# Shaping a helical minibinder for a DUF1795 protein

A helix-borne phenylalanine sits amid leucines and prolines on our target, a DUF1795 domain-containing protein from Promicromonosporaceae. A methionine-bearing loop and charged residues border this nonpolar patch. The binder has 66 residues and two helices. All structures and outcomes here come from evaluating computer-modelled interfaces, and none is measured.

Target: MDRRPTDEWAFLLPPGWARFPAGEAAAGVVYLPVEPMEGMIIPASITETELFGVVGRSPVEVATSVLGDGYDESEPVELDGRPGVRATNTRHEVEHAGDRPAVITRQVAYVVSRDEADGDWLVLSFSTVWDSPDTERLAEALVLFFDAVMTTFRWTGPGLNPVNLRKQMVPGSASRRLP

Starting binder: MKRDRDEADRELNRLLRGFERFIDRLEKDLDEAPDDDDLAEEREPLRRAVRRLRRVLRELMRRNRR

Backbone model:
Amino acid sequence: MDRRPTDEWAFLLPPGWARFPAGEAAAGVVYLPVEPMEGMIIPASITETELFGVVGRSPVEVATSVLGDGYDESEPVELDGRPGVRATNTRHEVEHAGDRPAVITRQVAYVVSRDEADGDWLVLSFSTVWDSPDTERLAEALVLFFDAVMTTFRWTGPGLNPVNLRKQMVPGSASRRLP
Amino acid sequence: MKRDRDEADRELNRLLRGFERFIDRLEKDLDEAPDDDDLAEEREPLRRAVRRLRRVLRELMRRNRR
Repeated sequence: MDRRPTDEWAFLLPPGWARFPAGEAAAGVVYLPVEPMEGMIIPASITETELFGVVGRSPVEVATSVLGDGYDESEPVELDGRPGVRATNTRHEVEHAGDRPAVITRQVAYVVSRDEADGDWLVLSFSTVWDSPDTERLAEALVLFFDAVMTTFRWTGPGLNPVNLRKQMVPGSASRRLP
Repeated sequence: MKRDRDEADRELNRLLRGFERFIDRLEKDLDEAPDDDDLAEEREPLRRAVRRLRRVLRELMRRNRR
């Protein structure tokens, strides 16, 4: 079976994060912080979603279907030579009747074409949750950190050694961590 | 009322300490990473982002008088 350059990929994962299957509804993976830091777990996640058979759509149109019509902004990007879009959305979670504080969810998605003819896409999304102006400033800085993580993204197809690239990354789990 | 403000300050300080530890771990991992692998140049944007995180953290900690 011929492998495409975009069949596999890798990126650096922050310390204390781990990789999990996202479930059955879509081919996907979630990355979660699992190691507490002074009793705090960072309120953020990275999701990885593969889309198939989505032909005849632009990266912006695909981002709209992933983030909904209410995304705040988008800009063109490239991830290791493939075109895509970076799109952001901020949502205010609806509070049920009762004494629950409202939360703000900020989401950033990179939507990247893997194969335009087959309609294959990769969506890498970062989500974080905040409830105050001070924590919003930290959320903004974490989004920029996620953007920096995306600069480490590589397609690990036939021209690259995907096992070596992944082995050089430091996942949040304990098995490959340097000291 | 004054007690409520004190509790919010304590919760923010715990959060800030947790972020500080996370930033310390990021810097340690980046400092100890190989200089000669395929990802060496890619780590520089991460270092810049981590420095930005620490600047924001320091400003919040200063405002919280810690």

Initially, binder helix 1 lies along the target loops around Pro14 and Met40, while helix 2 follows the target helix carrying Phe145. Each candidate edits the running best, beginning with this design. Edited residues always belong to the binder.

## Candidate 1

The edit is isoleucine in place of Leu39, which touches target Leu12 and Gln168 from helix 2. Is this variant a weaker or stronger predicted partner?

Prediction: Stronger, it appears, and it becomes the running best. Ile39 meets target Thr152 and Arg154, while binder Leu12 leaves target Asp134. Branching nearer the backbone may suit this edge of the site.

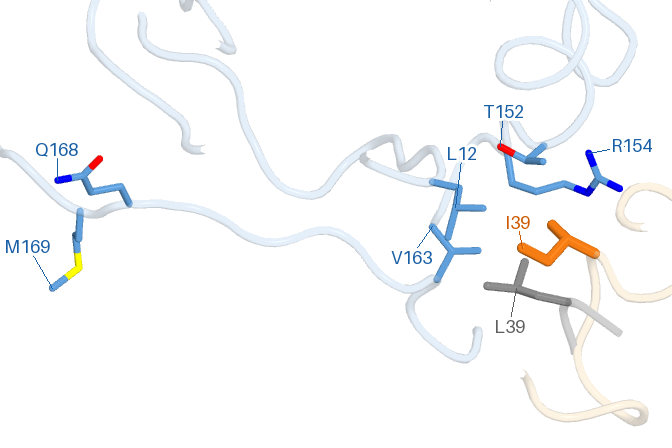
Isoleucine (orange) in place of Leu39 (gray), with target residues including Leu12, Thr152, Arg154 and Gln168 in blue. These views use one predicted model apiece and draw its polar contacts as dashes; the text goes by what most predictions agree on, which may be fewer bonds.

## Candidate 2

Helix 1 takes valine in place of Arg17, which touches target Glu38, and asparagine in place of Arg25. Helix 2 takes lysine in place of both Glu42 and Glu59. Arg25, Glu42 and Glu59 form salt bridges with target Glu35, Arg154 and Arg137, respectively. Which should bind more strongly, variant or running best?

Prediction: The running best, by far. The binder sits differently, those bridges vanish, and Lys42 pairs with target Asp80. Reversing charges that face target arginines is a plausible cause.

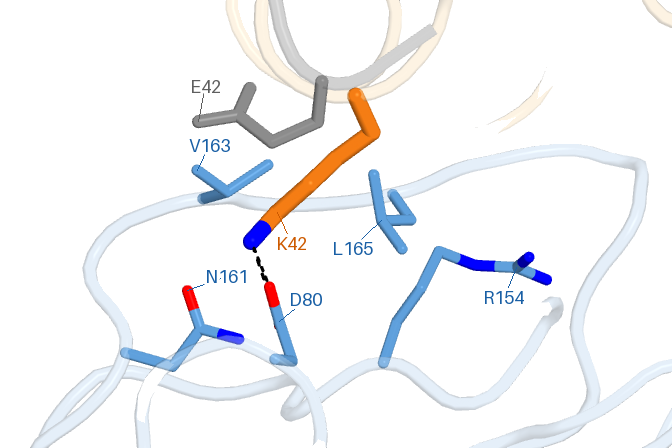
Lysine in place of Glu42 near target Asp80 and Arg154, with the old binder overlaid on the new pose.

## Candidate 3

Imagine lysine in place of Arg25, tyrosine in place of Leu26 and alanine in place of Leu46. Arg25 pairs with target Glu35, and both leucines touch target Phe145. How would predicted affinity compare?

Prediction: Far lower, with no reliable placement on the target. Alanine may leave a nonpolar gap, or tyrosine may crowd the interface.

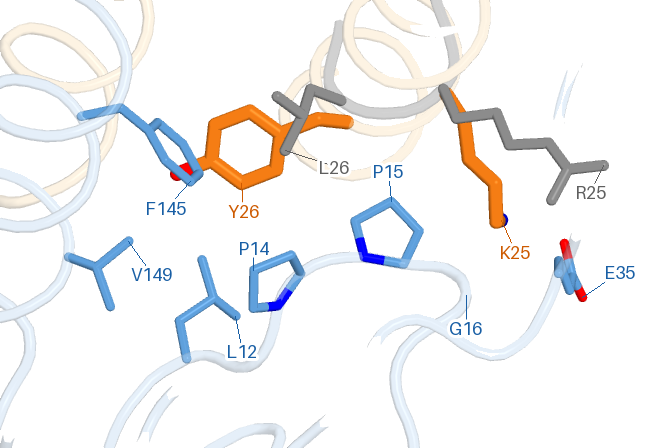
Tyrosine in place of Leu26 and lysine in place of Arg25, overlaid on the earlier pose near target Pro15, Glu35 and Phe145.

## Candidate 4

Try valine in place of Leu16, tryptophan in place of Phe22, leucine in place of Glu42 and alanine in place of Pro45. Phe22 touches target Pro14, Met37 and Ile42, Glu42 pairs with target Arg154, and the others make only glancing contact. Is modelled binding preserved?

Prediction: No, it is reduced. In a different pose, Trp22 spreads across target Leu12 through Pro15, Phe145 and Val149. Leu42 touches target Arg154 but cannot complement its charge, which may contribute to the loss.

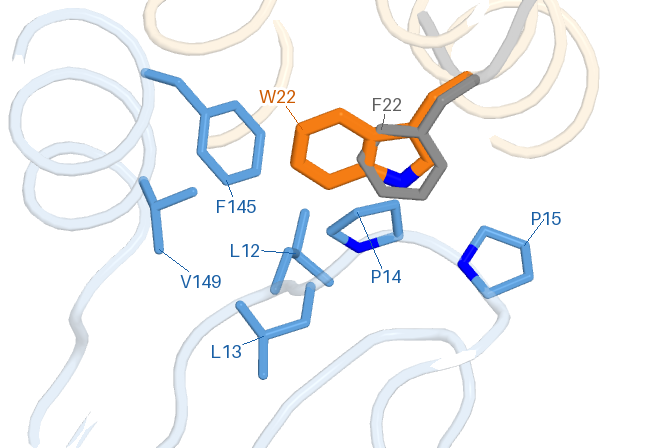
Tryptophan in place of Phe22 near target Pro14 and Phe145, with the old binder overlaid on the new pose.

## Candidate 5

Helix 1 takes arginine in place of Ala8, phenylalanine in place of Leu15 and alanine in place of Gly18. Ala8 has no lasting contact, Leu15 touches target Met40 and Thr135, and Gly18 grazes the methionine-bearing loop. Where does this variant stand?

Prediction: Ahead, and all three edits carry forward. The pose shifts: Phe15 adds target Pro43, Ala18 rests against target Met37 and Met40, and binder Phe22 reaches target Trp17 and Pro33. Arg8 finds no steady partner. Better nonpolar packing may outweigh the contacts lost with target Glu38.

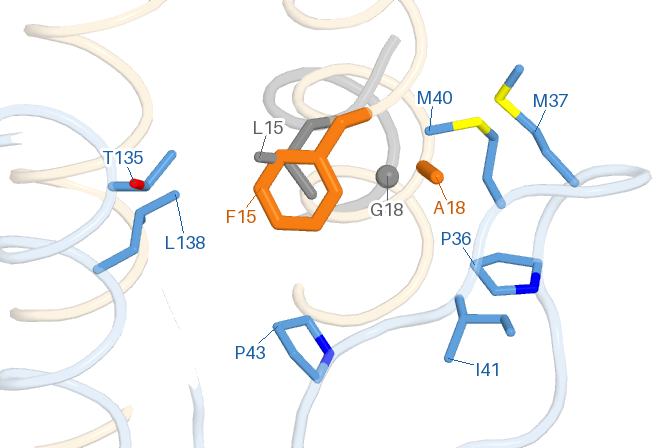
Phenylalanine in place of Leu15 and alanine in place of Gly18, near target Met37, Met40, Pro43 and Thr135.

## Candidate 6

The edit is methionine in place of Leu53, which meets target Ala141, Leu142 and Phe145 from helix 2. Can this variant be expected to out-bind the running best?

Prediction: No, it ties and is not kept. Met53 touches the same residues, suggesting that either medium-sized nonpolar side chain fits.

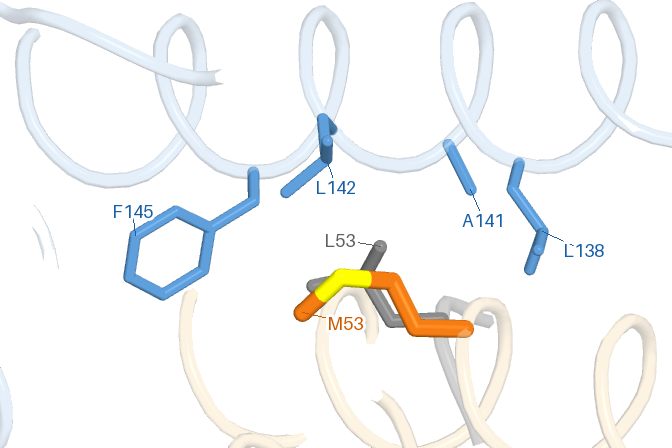
Methionine in place of Leu53, near target Ala141, Leu142 and Phe145.

## Candidate 7

Consider serine in place of Leu16, arginine in place of Ile39 and aspartate in place of Glu42. Leu16 grazes target Leu138, Ile39 now touches target Leu12 and Leu165, and Glu42 pairs with target Arg154. Is this a weaker or stronger predicted partner?

Prediction: Apparently neither, so the running best stands. Asp42 keeps the salt bridge, and Ser16 has no lasting contact. Arg39 hydrogen-bonds to the backbone of target Thr152, a gain perhaps offset by repulsion from target Arg154.

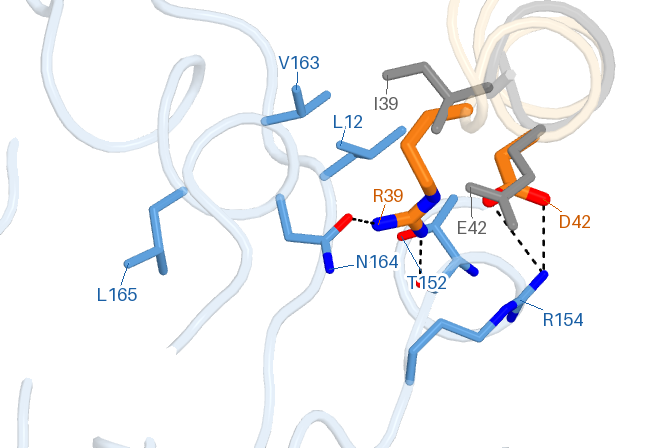
Arginine in place of Ile39 and aspartate in place of Glu42, near target Leu12, Thr152 and Arg154.

## Candidate 8

The edit is phenylalanine in place of Leu46, which nestles among target Leu12, Ala148, Val149 and Thr152. Rank it against the running best: which should bind more strongly?

Prediction: The running best, by a wide margin. The variant has no dependable pose. This lone edit shows that being nonpolar is not enough here, probably because the rigid ring is too bulky.

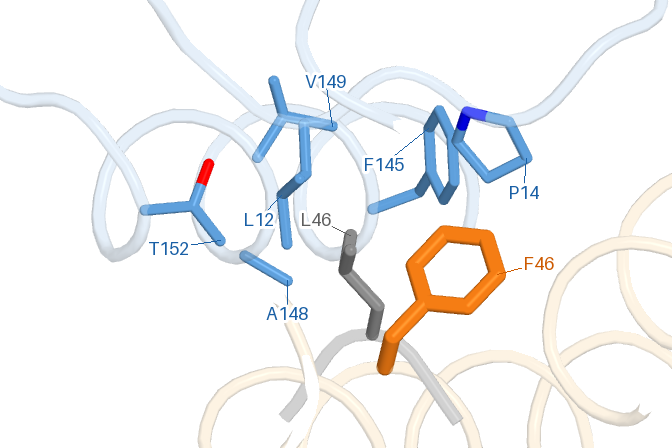
Phenylalanine in place of Leu46, overlaid on the earlier pose near target Ala148, Val149 and Thr152.

## Candidate 9

Imagine valine in place of Phe22, glutamate in place of Asp38, and phenylalanine in place of both Leu30 and Arg43. Phe22 touches target Trp17, Pro33 and Ile42, and Leu30 touches target Pro14. Asp38 and Arg43 hydrogen-bond to target Asn164 and Gln168, respectively. How would predicted affinity compare?

Prediction: Much lower, and the binder's placement is uncertain. Valine probably cannot fill the space of the Phe22 ring, though the other edits may share the blame.

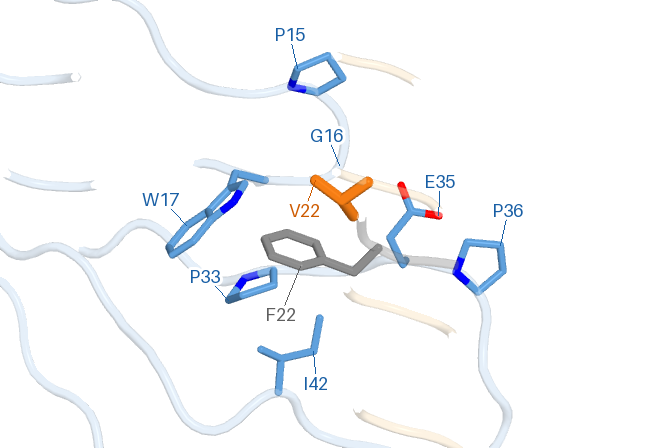
Valine in place of Phe22, near target Trp17, Pro33 and Ile42.

## Candidate 10

Try lysine in place of both Arg14 and Val56, with phenylalanine in place of Leu60. Arg14 touches target Met40, while Val56 and Leu60 meet target Leu138. Is modelled binding preserved?

Prediction: No, it falls sharply, and no convincing pose emerges. A positive charge beside target Arg137, or a bulky ring at binder position 60, could disturb the packing between helices.

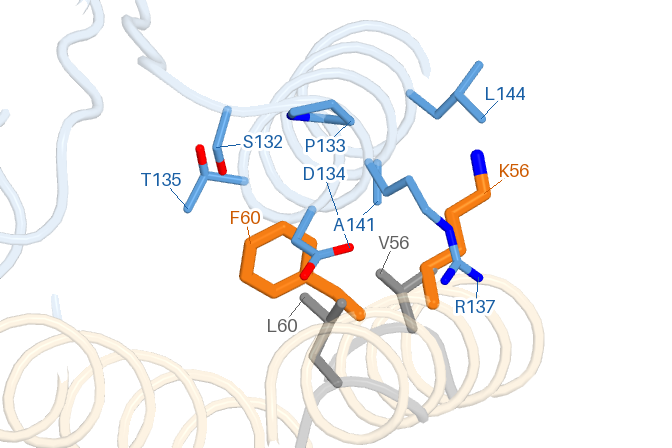
Phenylalanine in place of Leu60 and lysine in place of Val56, overlaid on the earlier pose near target Asp134 and Arg137.

## Candidate 11

This candidate has glutamate in place of Phe19 and Arg43, and tyrosine in place of Arg21 and Phe22. Phe19 touches target Ile42, Leu138 and Leu142. Arg21 meets target Pro36 and Met37, Phe22 lies against target Trp17, and Arg43 hydrogen-bonds to target Gln168. Where does it stand?

Prediction: Far behind. The binder sits differently, the edited helix 1 positions lose steady contact, and Glu43 only brushes target Met169. The cost of burying Glu19 among nonpolar residues is a likely contributor.

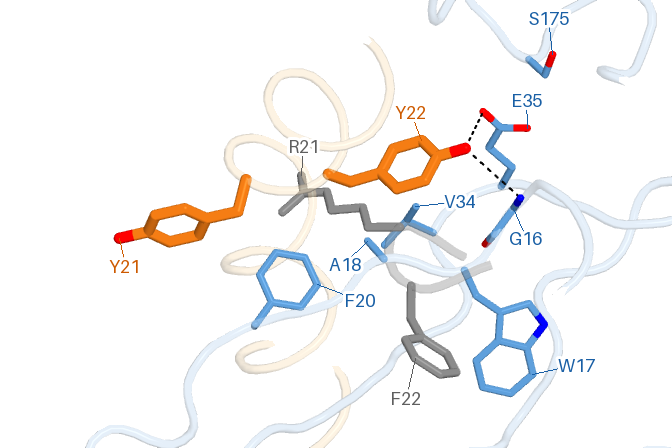
Tyrosine in place of Phe22 and Arg21 near target Trp17 and Val34, with the old binder overlaid on the new pose.

## Candidate 12

Helix 2 takes alanine in place of Asp37, methionine in place of Val56, and glutamate in place of Arg43 and Arg63. Asp37 has no steady partner, Val56 touches target Arg137 and Leu138, and the arginines engage target Gln168 and Asp134, respectively. Is this variant expected to out-bind the running best?

Prediction: No, it falls far short. Glu43 loses contact, and Met56 meets target Arg137 and Ala141. Glu63 pairs with target Arg137 but sits near the negative target Asp134, and binder Glu59 loses its salt bridge. Disturbing this charge network may explain part of the drop.

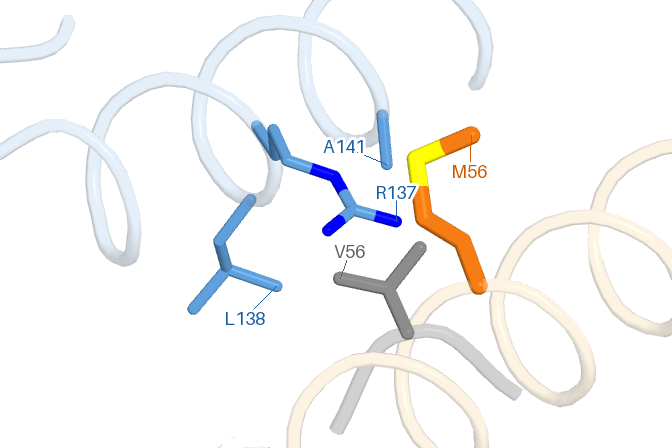
Methionine in place of Val56, near target Arg137, Leu138 and Ala141.

## Candidate 13

Consider glutamine in place of Leu26, methionine in place of Ala33 and Leu53, and isoleucine in place of Leu60. Leu26 and Leu53 touch target Phe145, Leu60 touches target Asp134 and Leu138, and loop residue Ala33 grazes target Gln168. Is this a weaker or stronger predicted partner?

Prediction: Stronger, it appears, and all four edits carry forward. Gln26 hydrogen-bonds to target Trp17, and binder Asp29 to the backbone of target Gly16. Met53 and Ile60 keep their predecessors' contacts, while Met33 only skims the target. The new hydrogen bonds may explain the gain, although only Met53 has been tried alone, and it ties.

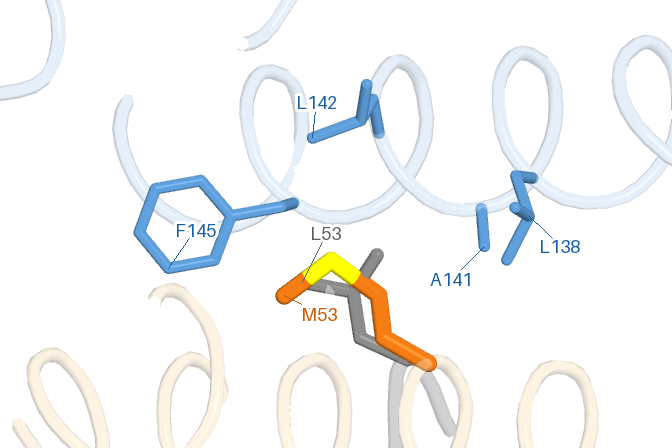
Methionine in place of Leu53, near target Leu138, Ala141, Leu142 and Phe145.

## Candidate 14

Try tryptophan in place of Phe15, isoleucine in place of Asp29, valine in place of Leu46 and tyrosine in place of Ala49. Their current target partners include Met40, Gly16, Val149 and Phe145, respectively. Which should bind more strongly, variant or running best?

Prediction: The running best, by far, and the variant cannot be placed reliably. The larger rings may crowd the interface, valine may underfill it, and isoleucine's side chain cannot hydrogen-bond.

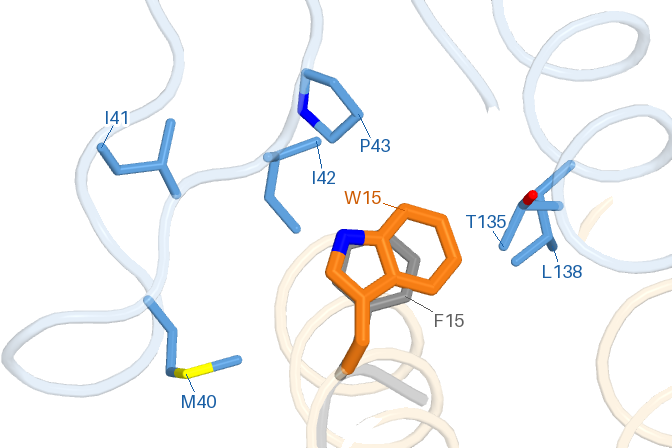
Tryptophan in place of Phe15, overlaid on the earlier pose near target Met40, Pro43 and Thr135.

## Candidate 15

Imagine alanine in place of Asp6, arginine in place of Glu41 and aspartate in place of Glu59. Only Glu59 has a steady partner, target Arg137. How would predicted affinity compare?

Prediction: Roughly unchanged, so the edits are dropped. Asp59 keeps the salt bridge, and the others remain unengaged. Charge seems to matter more than reach at this position.

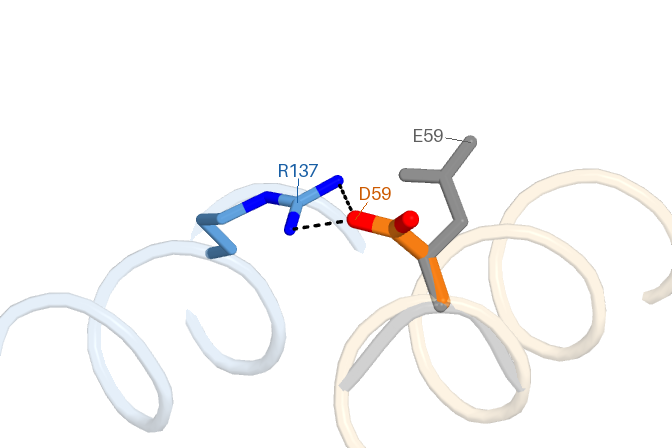
Aspartate in place of Glu59, beside target Arg137.

## Candidate 16

Aspartate in place of Glu59, the partner of target Arg137, now comes with proline in place of Lys2 and glutamate in place of Arg55, neither a steady contact. Is modelled binding preserved?

Prediction: Yes, essentially, and the running best stays. The salt bridge survives, and the other edits probably matter little because they still make no lasting contact.

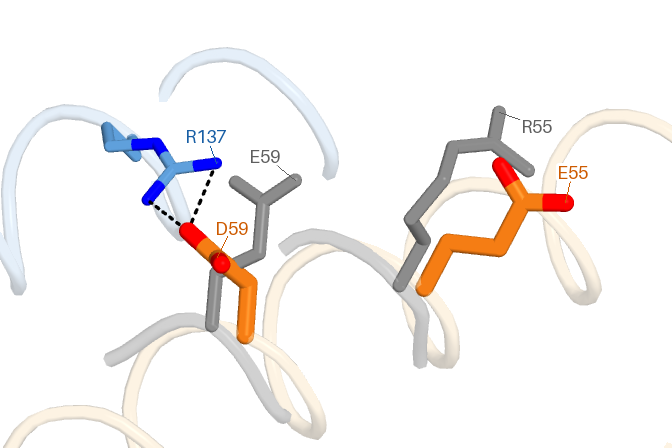
Aspartate in place of Glu59 and glutamate in place of Arg55, with target Arg137.

## Candidate 17

The edit is valine in place of Arg43, which now only grazes target Leu12. Where does this variant stand?

Prediction: Level with the running best, and it is not kept. Val43 likewise just brushes target Leu12. Some contacts shift elsewhere, but this position appears peripheral.

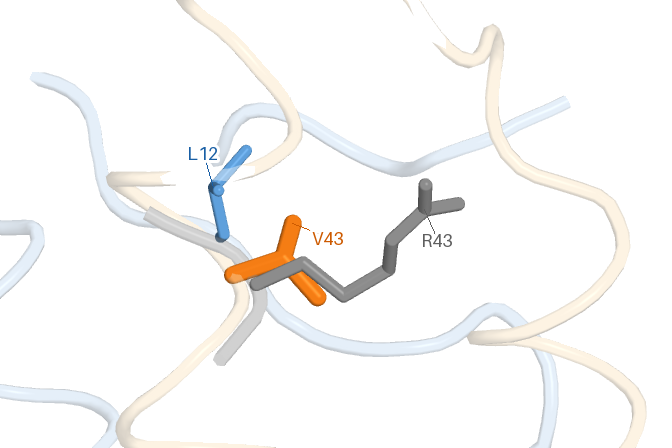
Valine in place of Arg43, beside target Leu12.

## What this target wants

The overall best is candidate 13, which includes the edits of candidates 1 and 5. It is predicted to bind far better than the start, through a confidently modelled interface.

Final binder: MKRDRDERDRELNRFLRAFERFIDRQEKDLDEMPDDDDIAEEREPLRRAVRRMRRVLREIMRRNRR

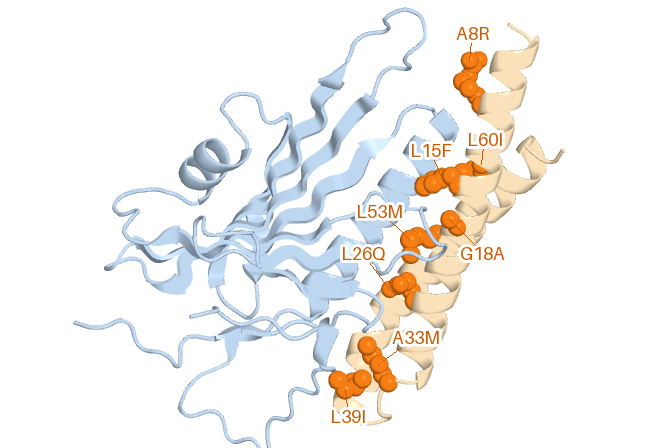
The final complex, with the target pale blue, the binder pale orange and side chains that differ from the start as orange spheres.

On binder helix 1, the predictions favor a nonpolar face: Phe15 and small Ala18 against target Met40, with aromatic Phe19 and Phe22 against target Ile42 and Leu142. Further along, polar Gln26 and Asp29 supply hydrogen bonds to target Trp17 and Gly16.

On helix 2, they favor moderately sized nonpolar side chains: Ile39, Leu46, leucine or methionine at 53, Val56, and isoleucine or leucine at 60. Either acidic residue serves at binder positions 42 and 59, opposite target Arg154 and Arg137, while Arg63 complements target Asp134.

The clearest thing to avoid is phenylalanine at binder position 46. The predictions also disfavor shrinking Leu46, replacing Phe22, putting charge at 19 or 56, and reversing the charges at 42, 59 or 63, though these warnings rest on candidates with several edits at once.